# A minibinder against a bacterial outer membrane lipoprotein-sorting protein

The target was an outer membrane lipoprotein-sorting protein from bacteria.

Target sequence: MKNTLILFYAVFLIFSSYGASRADELSDLLNQVEKLNITIKGYTLGRALSQEQKTKAAKNIINDPALDPETGIYKFKHENLYVTADKLNHRVIIIYEQYEKLPYKKMQDIVGNLFFIFGDPTVMAHEKIIYWAYDNKGRISENKFRSIKDNKEKLQVLAYVKLNSDTKIMELKNSQDNNKGDIYYIISSDPVLKLIKSRQAEYQTESTMQ

Starting binder sequence: MDILDEFKEYIRNNNLSKEELKEAYKDAVRRMRASGYPPNNIAGAAYFARKALSPYLSPDDLKELAKV

Co-folded model of the target and the binder:
Amino acid sequence: MKNTLILFYAVFLIFSSYGASRADELSDLLNQVEKLNITIKGYTLGRALSQEQKTKAAKNIINDPALDPETGIYKFKHENLYVTADKLNHRVIIIYEQYEKLPYKKMQDIVGNLFFIFGDPTVMAHEKIIYWAYDNKGRISENKFRSIKDNKEKLQVLAYVKLNSDTKIMELKNSQDNNKGDIYYIISSDPVLKLIKSRQAEYQTESTMQ
Amino acid sequence: MDILDEFKEYIRNNNLSKEELKEAYKDAVRRMRASGYPPNNIAGAAYFARKALSPYLSPDDLKELAKV
């Protein structure tokens, strides 16, 4: 009886210590991401929601079947913006907008707004996909990106803004004839998402009492 | 024809010096601002104007033009 109690207490301490260490790692990473100040429409990647934003989130929760309800994150809509946040700390994890069959003039406005907010992109692929990539020092310039690739080094990305258009960006100005297309952008941090998925797996294991 | 298209055609069809290319870019940006282009759209158009200049100007020149 006493030996069983001591063993159970020791196992509990190990899980508590391990969980606290993982929470510190996520908090540290989110602090680094927040310092990048990647902000759109009042939401900053890695920053905790304000009380007003939490109130709006509670009224506009999205039940996304692609999100496992046990992931420890939640999704809400503010106008056309989709925001994903952590349930425990309410820090912003993903920001996203998507449009289908949008007039080219509106698509051009979306692209122009991202250029205005985020400046020159890191890279553009196929004239349709635009990246603003960030490391721990800030936005990765096109010259720095090219240098990293030329030296065959790994690009270490902390966060990014990615825009994807089904239409070449320079063709969007041709708004005659009611041309329409599909466009989205997403703001996220792959290292943060990886830690959240790890936490989810450990949470599910910990919940198994046997 | 919009200002960006006129700029791109002008630099392609004329054998401009580096100084003339820089002035043409500055003039195009000034004209976009004066024509009431939304500021957001000017940022994108200015970027594409600089990309069109990349065969002719050094990275340092393009970096300085980005400040305009």

All structures and effects on binding described here were computed, and none has been checked by experiment.

## Helix 1 and the face of helix 3

The first mutant changed Leu4 to Val in the binder's helix 1, where the leucine rested against the target's Met170. It was expected to be a weaker binder than the starting design, so Leu4 stayed. The model could not place this mutant on the target with confidence, leaving no new contacts to inspect. Valine is shorter and branches closer to the backbone, so it may have fallen short of the methionine or suited the helix less well.

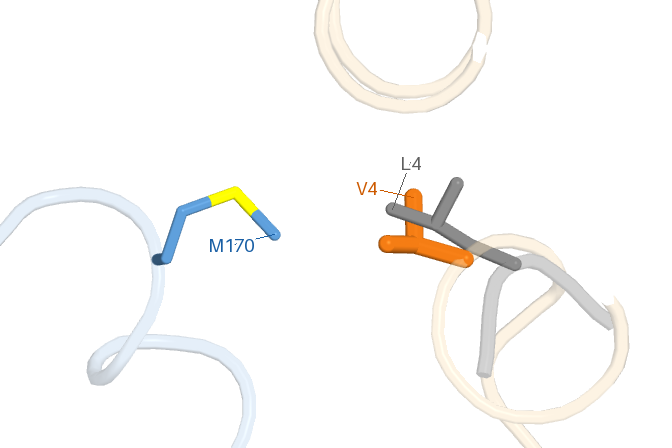
Binder Leu4 to Val beside target Met170, with the old side chain in gray, the new one in orange and the target residue in blue. In every panel, a dashed line is a polar contact in that particular model; the text follows the consensus of the predictions, so the two can differ.

In the binder's helix 3, Tyr47 to Ile replaced a ring that lay against the target's Phe115, Asp120 and Pro121. By the model, this mutant was less likely to bind, and the starting design was retained. No reliable binding orientation emerged. A flat aromatic ring can cover a phenylalanine and a proline together, and the compact, branched isoleucine probably could not span that surface.

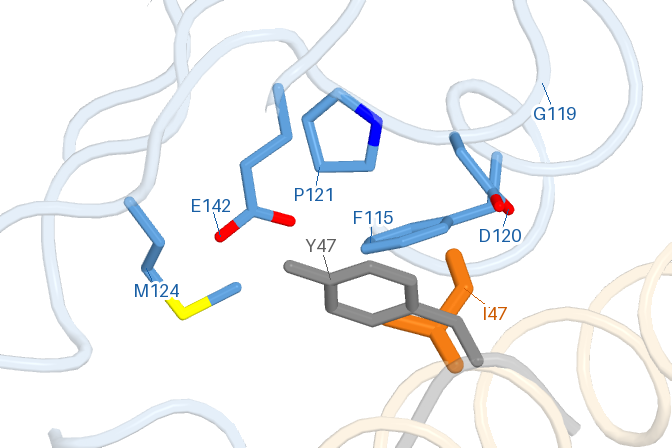
Binder Tyr47 to Ile, overlaid on the earlier design's pose, with target Phe115, Asp120, Pro121 and their neighbors.

Pro39 to Glu altered a binder residue early in helix 3 that only grazed the target's Phe116. The result was expected to be a weaker binder and was set aside. Its position on the target was uncertain, so contacts offered no explanation. One possibility is that a negative charge was unwelcome next to the aromatic ring of Phe116.

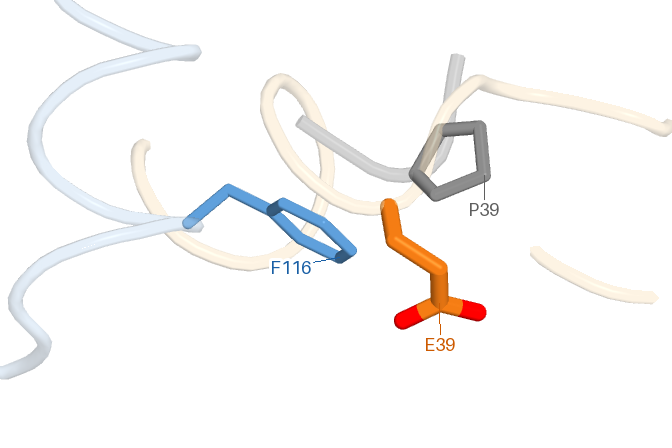
Binder Pro39 to Glu, superimposed on the earlier design's pose, near target Phe116.

Further along the helix, Gly44 to Leu put a side chain where the binder had made only glancing contact with the target's Phe115. This mutant was more likely to bind, by the model, and became the best design so far. The leucine nestled against Val111, Phe115 and Ile169 of the target. It probably filled a hydrophobic space that glycine had left empty, and since leucine favors helices much more than glycine does, it may also have steadied the backbone.

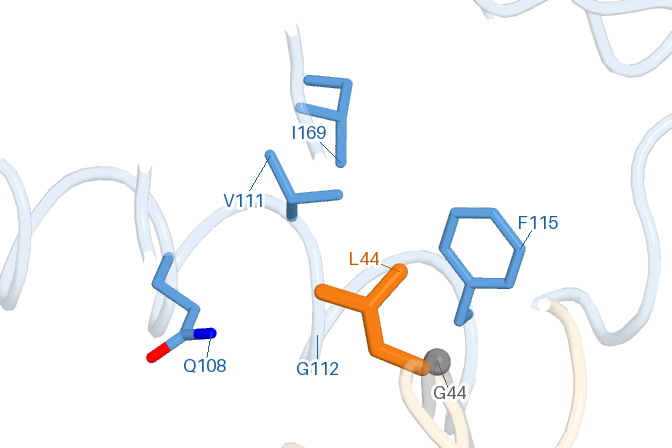
Binder Gly44 to Leu among target Gln108, Val111, Gly112, Phe115 and Ile169.

## Helix 4

With Leu44 carried forward, the next substitution was Asp61 to Glu, at a binder position with no lasting contact with the target. Predicted binding was about the same, and Asp61 was kept. The glutamate found no steady partner either, although the binder's Pro59 now touched the target's Asn143. Lengthening an acidic side chain away from the interface presumably changed little that mattered.

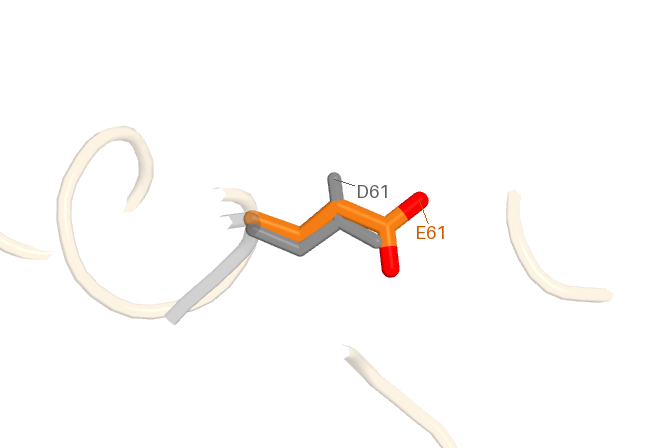
Binder Asp61 to Glu, with no target residue near enough to be shown.

Ala66 to Lys changed another helix 4 residue that had no regular partner on the target. The model left this mutant about as likely to bind as the best design so far, and it was not adopted. The lysine formed a salt bridge with the target's Asp120 but also came close to the target's positively charged Arg139. Attraction and repulsion may have roughly canceled, which is why a new salt bridge should be judged together with its neighbors.

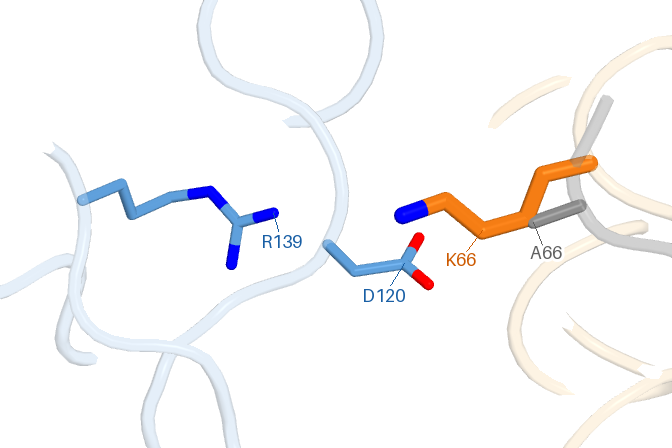
Binder Ala66 to Lys with target Asp120 and Arg139.

## Along helix 3

Pro39 to Leu revisited the binder's proline, which in the Leu44 design sat against the target's Phe116. Expected binding hardly moved, so the proline remained. Leucine made the same contact. Nearby, the binder's Asn40 gained a hydrogen bond to the backbone of target Asp109 and lost one to target Asn113, while Phe116 exchanged its contact with Asn40 for one with the binder's Ala43. These small rearrangements seem to have been an even trade.

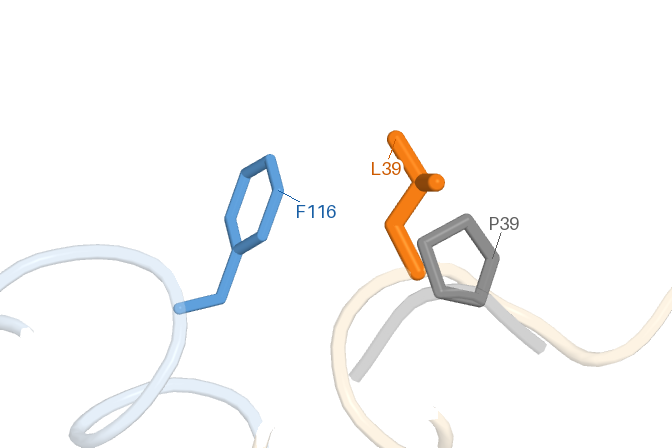
Binder Pro39 to Leu next to target Phe116.

Tyr47 to Phe removed just the hydroxyl from the binder ring that covered the target's Phe115, Asp120 and Pro121. The mutant was expected to be a weaker binder, and tyrosine kept its place. The contacts did not explain this: phenylalanine retained those partners and added the target's Met124, while the binder's Ala43 picked up target Phe116. Since both isoleucine and phenylalanine fared worse than tyrosine, the hydroxyl may have suited the polar surroundings near target Asp120 and Glu142, though no specific hydrogen bond was identified.

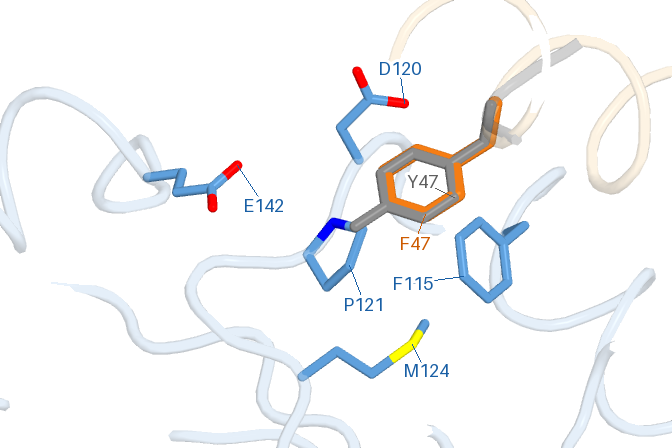
Binder Tyr47 to Phe with target Phe115, Asp120, Pro121, Met124 and Glu142.

The binder's Asn41 only brushed the target's Gln108 and Asp109, and the next mutant changed Asn41 to Ile. It was expected to be a far stronger binder, so Ile41 joined Leu44 in the best design so far. The isoleucine settled against Gln108. Elsewhere, binder Asn40 gained a hydrogen bond to the target's Asp109 backbone, binder Ala43 replaced Asn40 against target Phe116, and binder Asp2 lost a salt bridge to target Lys173.

Similar shifts at Asn40 and Ala43 had accompanied Pro39 to Leu without benefit, although that mutant also gave up the hydrogen bond to Asn113. The likelier source of the gain was therefore the isoleucine itself. Glutamine has a nonpolar stem beneath its polar tip, and a hydrophobic side chain can pack well there.

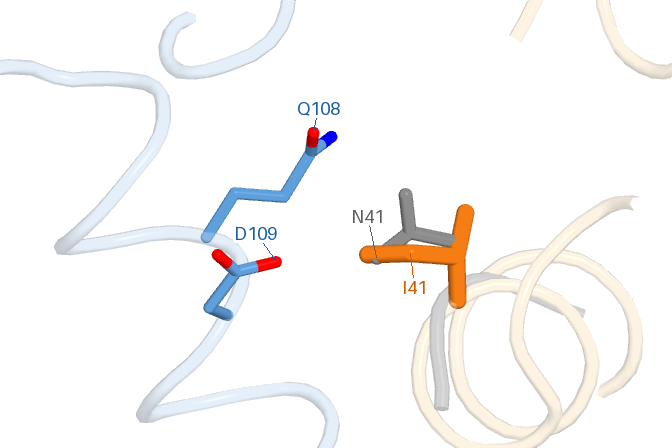
Binder Asn41 to Ile alongside target Gln108 and Asp109.

Ala43 to Ser added a hydroxyl to the binder methyl group tucked against the target's Phe115 and Phe116. By the model, binding became far less likely, and the substitution was dropped. Serine still touched both rings, and the only contact lost was between binder Tyr47 and target Met124, which seemed too little to explain so large an effect. The cost probably came from taking a hydroxyl out of water and placing it against nonpolar rings.

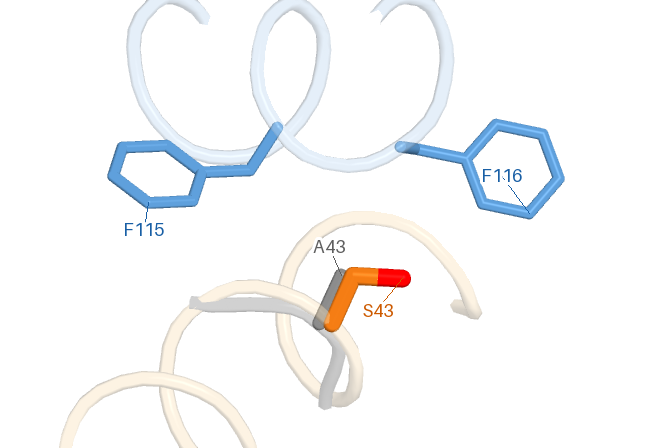
Binder Ala43 to Ser beside target Phe115 and Phe116.

## The acidic edge of helix 1

Asp5 to Glu lengthened a binder side chain that formed a salt bridge with the target's Lys173. The mutant was expected to bind about as well as the best design so far, which stayed as it was. Glutamate preserved the salt bridge and also lay against the lysine. Because lysine is long and flexible, it could presumably pair with either acid.

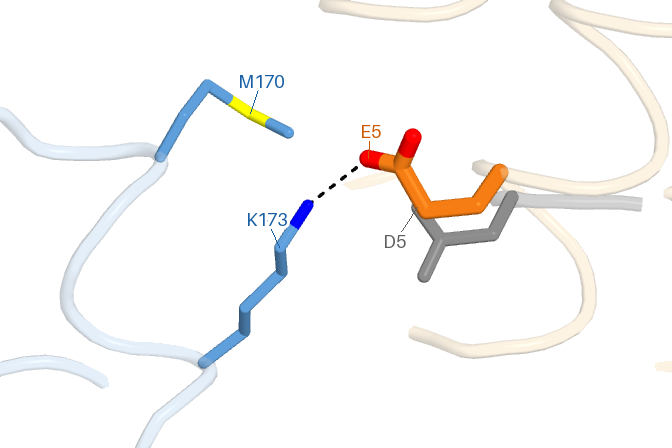
Binder Asp5 to Glu with target Met170 and Lys173.

## Helix 3 around the target's phenylalanines

Ala45 to Ser changed a binder residue that made no persistent contact with the target. The model made this mutant more likely to bind, and Ser45 was carried forward with Ile41 and Leu44. The serine had no steady target partner either, but the salt bridge between binder Asp2 and target Lys173 returned. A subtle adjustment within the binder might have repositioned its N-terminus, though the local contacts did not reveal a cause.

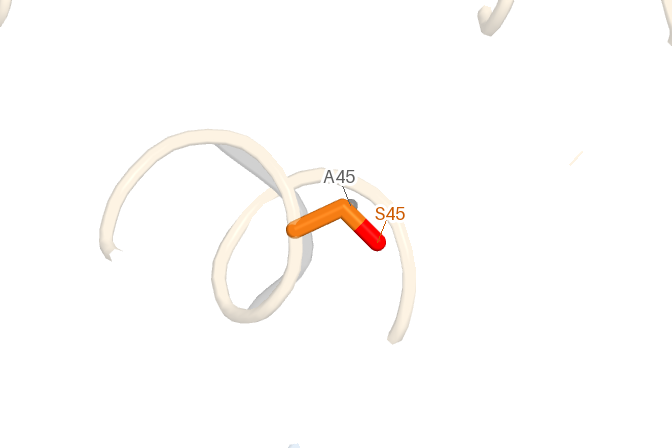
Binder Ala45 to Ser, with no target residue close enough to appear.

Leu44 to Asn put an amide in place of the binder leucine, which by now touched the target's Val111, Gly112, Phe115 and Ile169. A far weaker binder was expected, so Leu44 was retained. The model found no convincing arrangement for this complex. Asparagine resembles leucine in shape but is polar and less favorable in a helix. Taken with the earlier glycine, this suggested that the site called for nonpolar bulk on a stable helix.

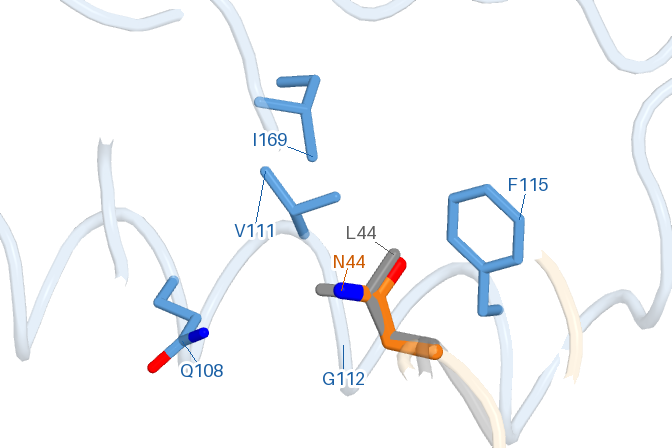
Binder Leu44 to Asn, overlaid on the earlier design's pose, among target Gln108, Val111, Gly112, Phe115 and Ile169.

Ala43 to Gln introduced a longer side chain where the binder's alanine met the target's Phe115 and Phe116. This mutant was far less likely to bind, by the model, and alanine stayed. Glutamine held on to Phe115 but lost Phe116. Its length may have been awkward, but the small serine had also fared badly, so polarity was the simplest explanation common to both.

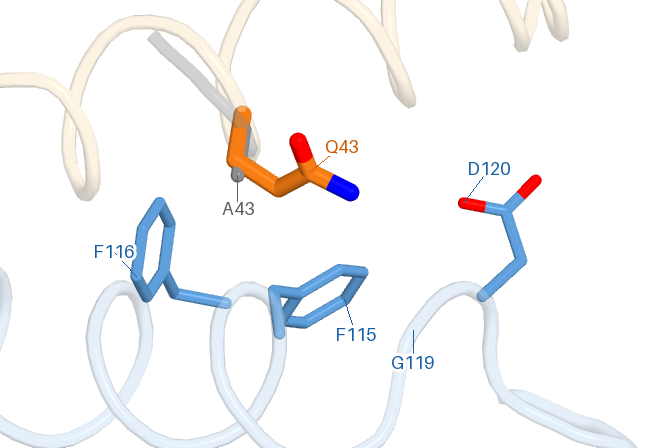
Binder Ala43 to Gln with target Phe115, Phe116, Gly119 and Asp120.

Pro39 to Gln placed a neutral amide where the binder's proline leaned on the target's Phe116. The predicted likelihood of binding was essentially unchanged, and the substitution was not kept. Glutamine also rested on Phe116. With leucine and glutamine both tolerated, the earlier loss with glutamate more plausibly reflected its charge than the removal of proline, although glutamate had been tried only in the starting design.

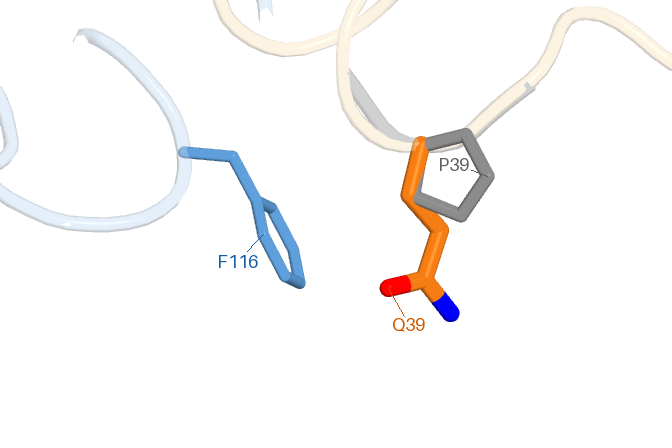
Binder Pro39 to Gln next to target Phe116.

## The whole interface

The best design overall combined Asn41 to Ile, Gly44 to Leu and Ala45 to Ser. It was expected to be a far stronger binder than the starting design, and its interface was modeled with confidence.

Final binder sequence: MDILDEFKEYIRNNNLSKEELKEAYKDAVRRMRASGYPPNIIALSAYFARKALSPYLSPDDLKELAKV

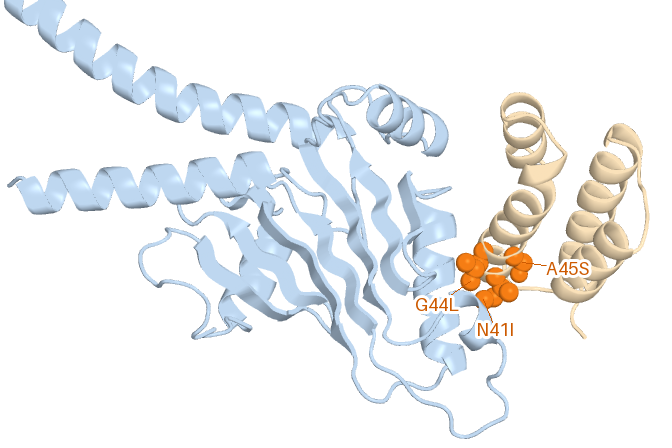
The final complex, with the target in pale blue, the binder in pale orange and the side chains that differ from the start as orange spheres.

The predictions favored a binder whose helix 3 presented a largely nonpolar face: isoleucine at 41 against target Gln108, alanine at 43 against target Phe115 and Phe116, and leucine at 44 in the patch formed by target Val111, Gly112, Phe115 and Ile169. At binder position 47 they preferred tyrosine, hydroxyl included. Serine at 45 also helped, apparently indirectly. Binder Phe48 covered target Met124, Ile169 and Met170, and binder Asn40 hydrogen-bonded to target Asn113 and the Asp109 backbone, but neither position was varied.

Around this core, the model favored leucine over valine at binder position 4, against target Met170, and accepted either acid at position 5, which shared target Lys173 with binder Asp2. The binder's Arg50 and Lys51, also never varied, paired with target Asp120 and Glu142, with Lys51 close to the like charge of target Arg146. The helix 4 substitutions offered no predicted gain. The binder changes to avoid, by the model, were polar side chains at 43 or 44, loss of the tyrosine at 47, a shorter branched residue at 4 and, more tentatively, a negative charge at 39.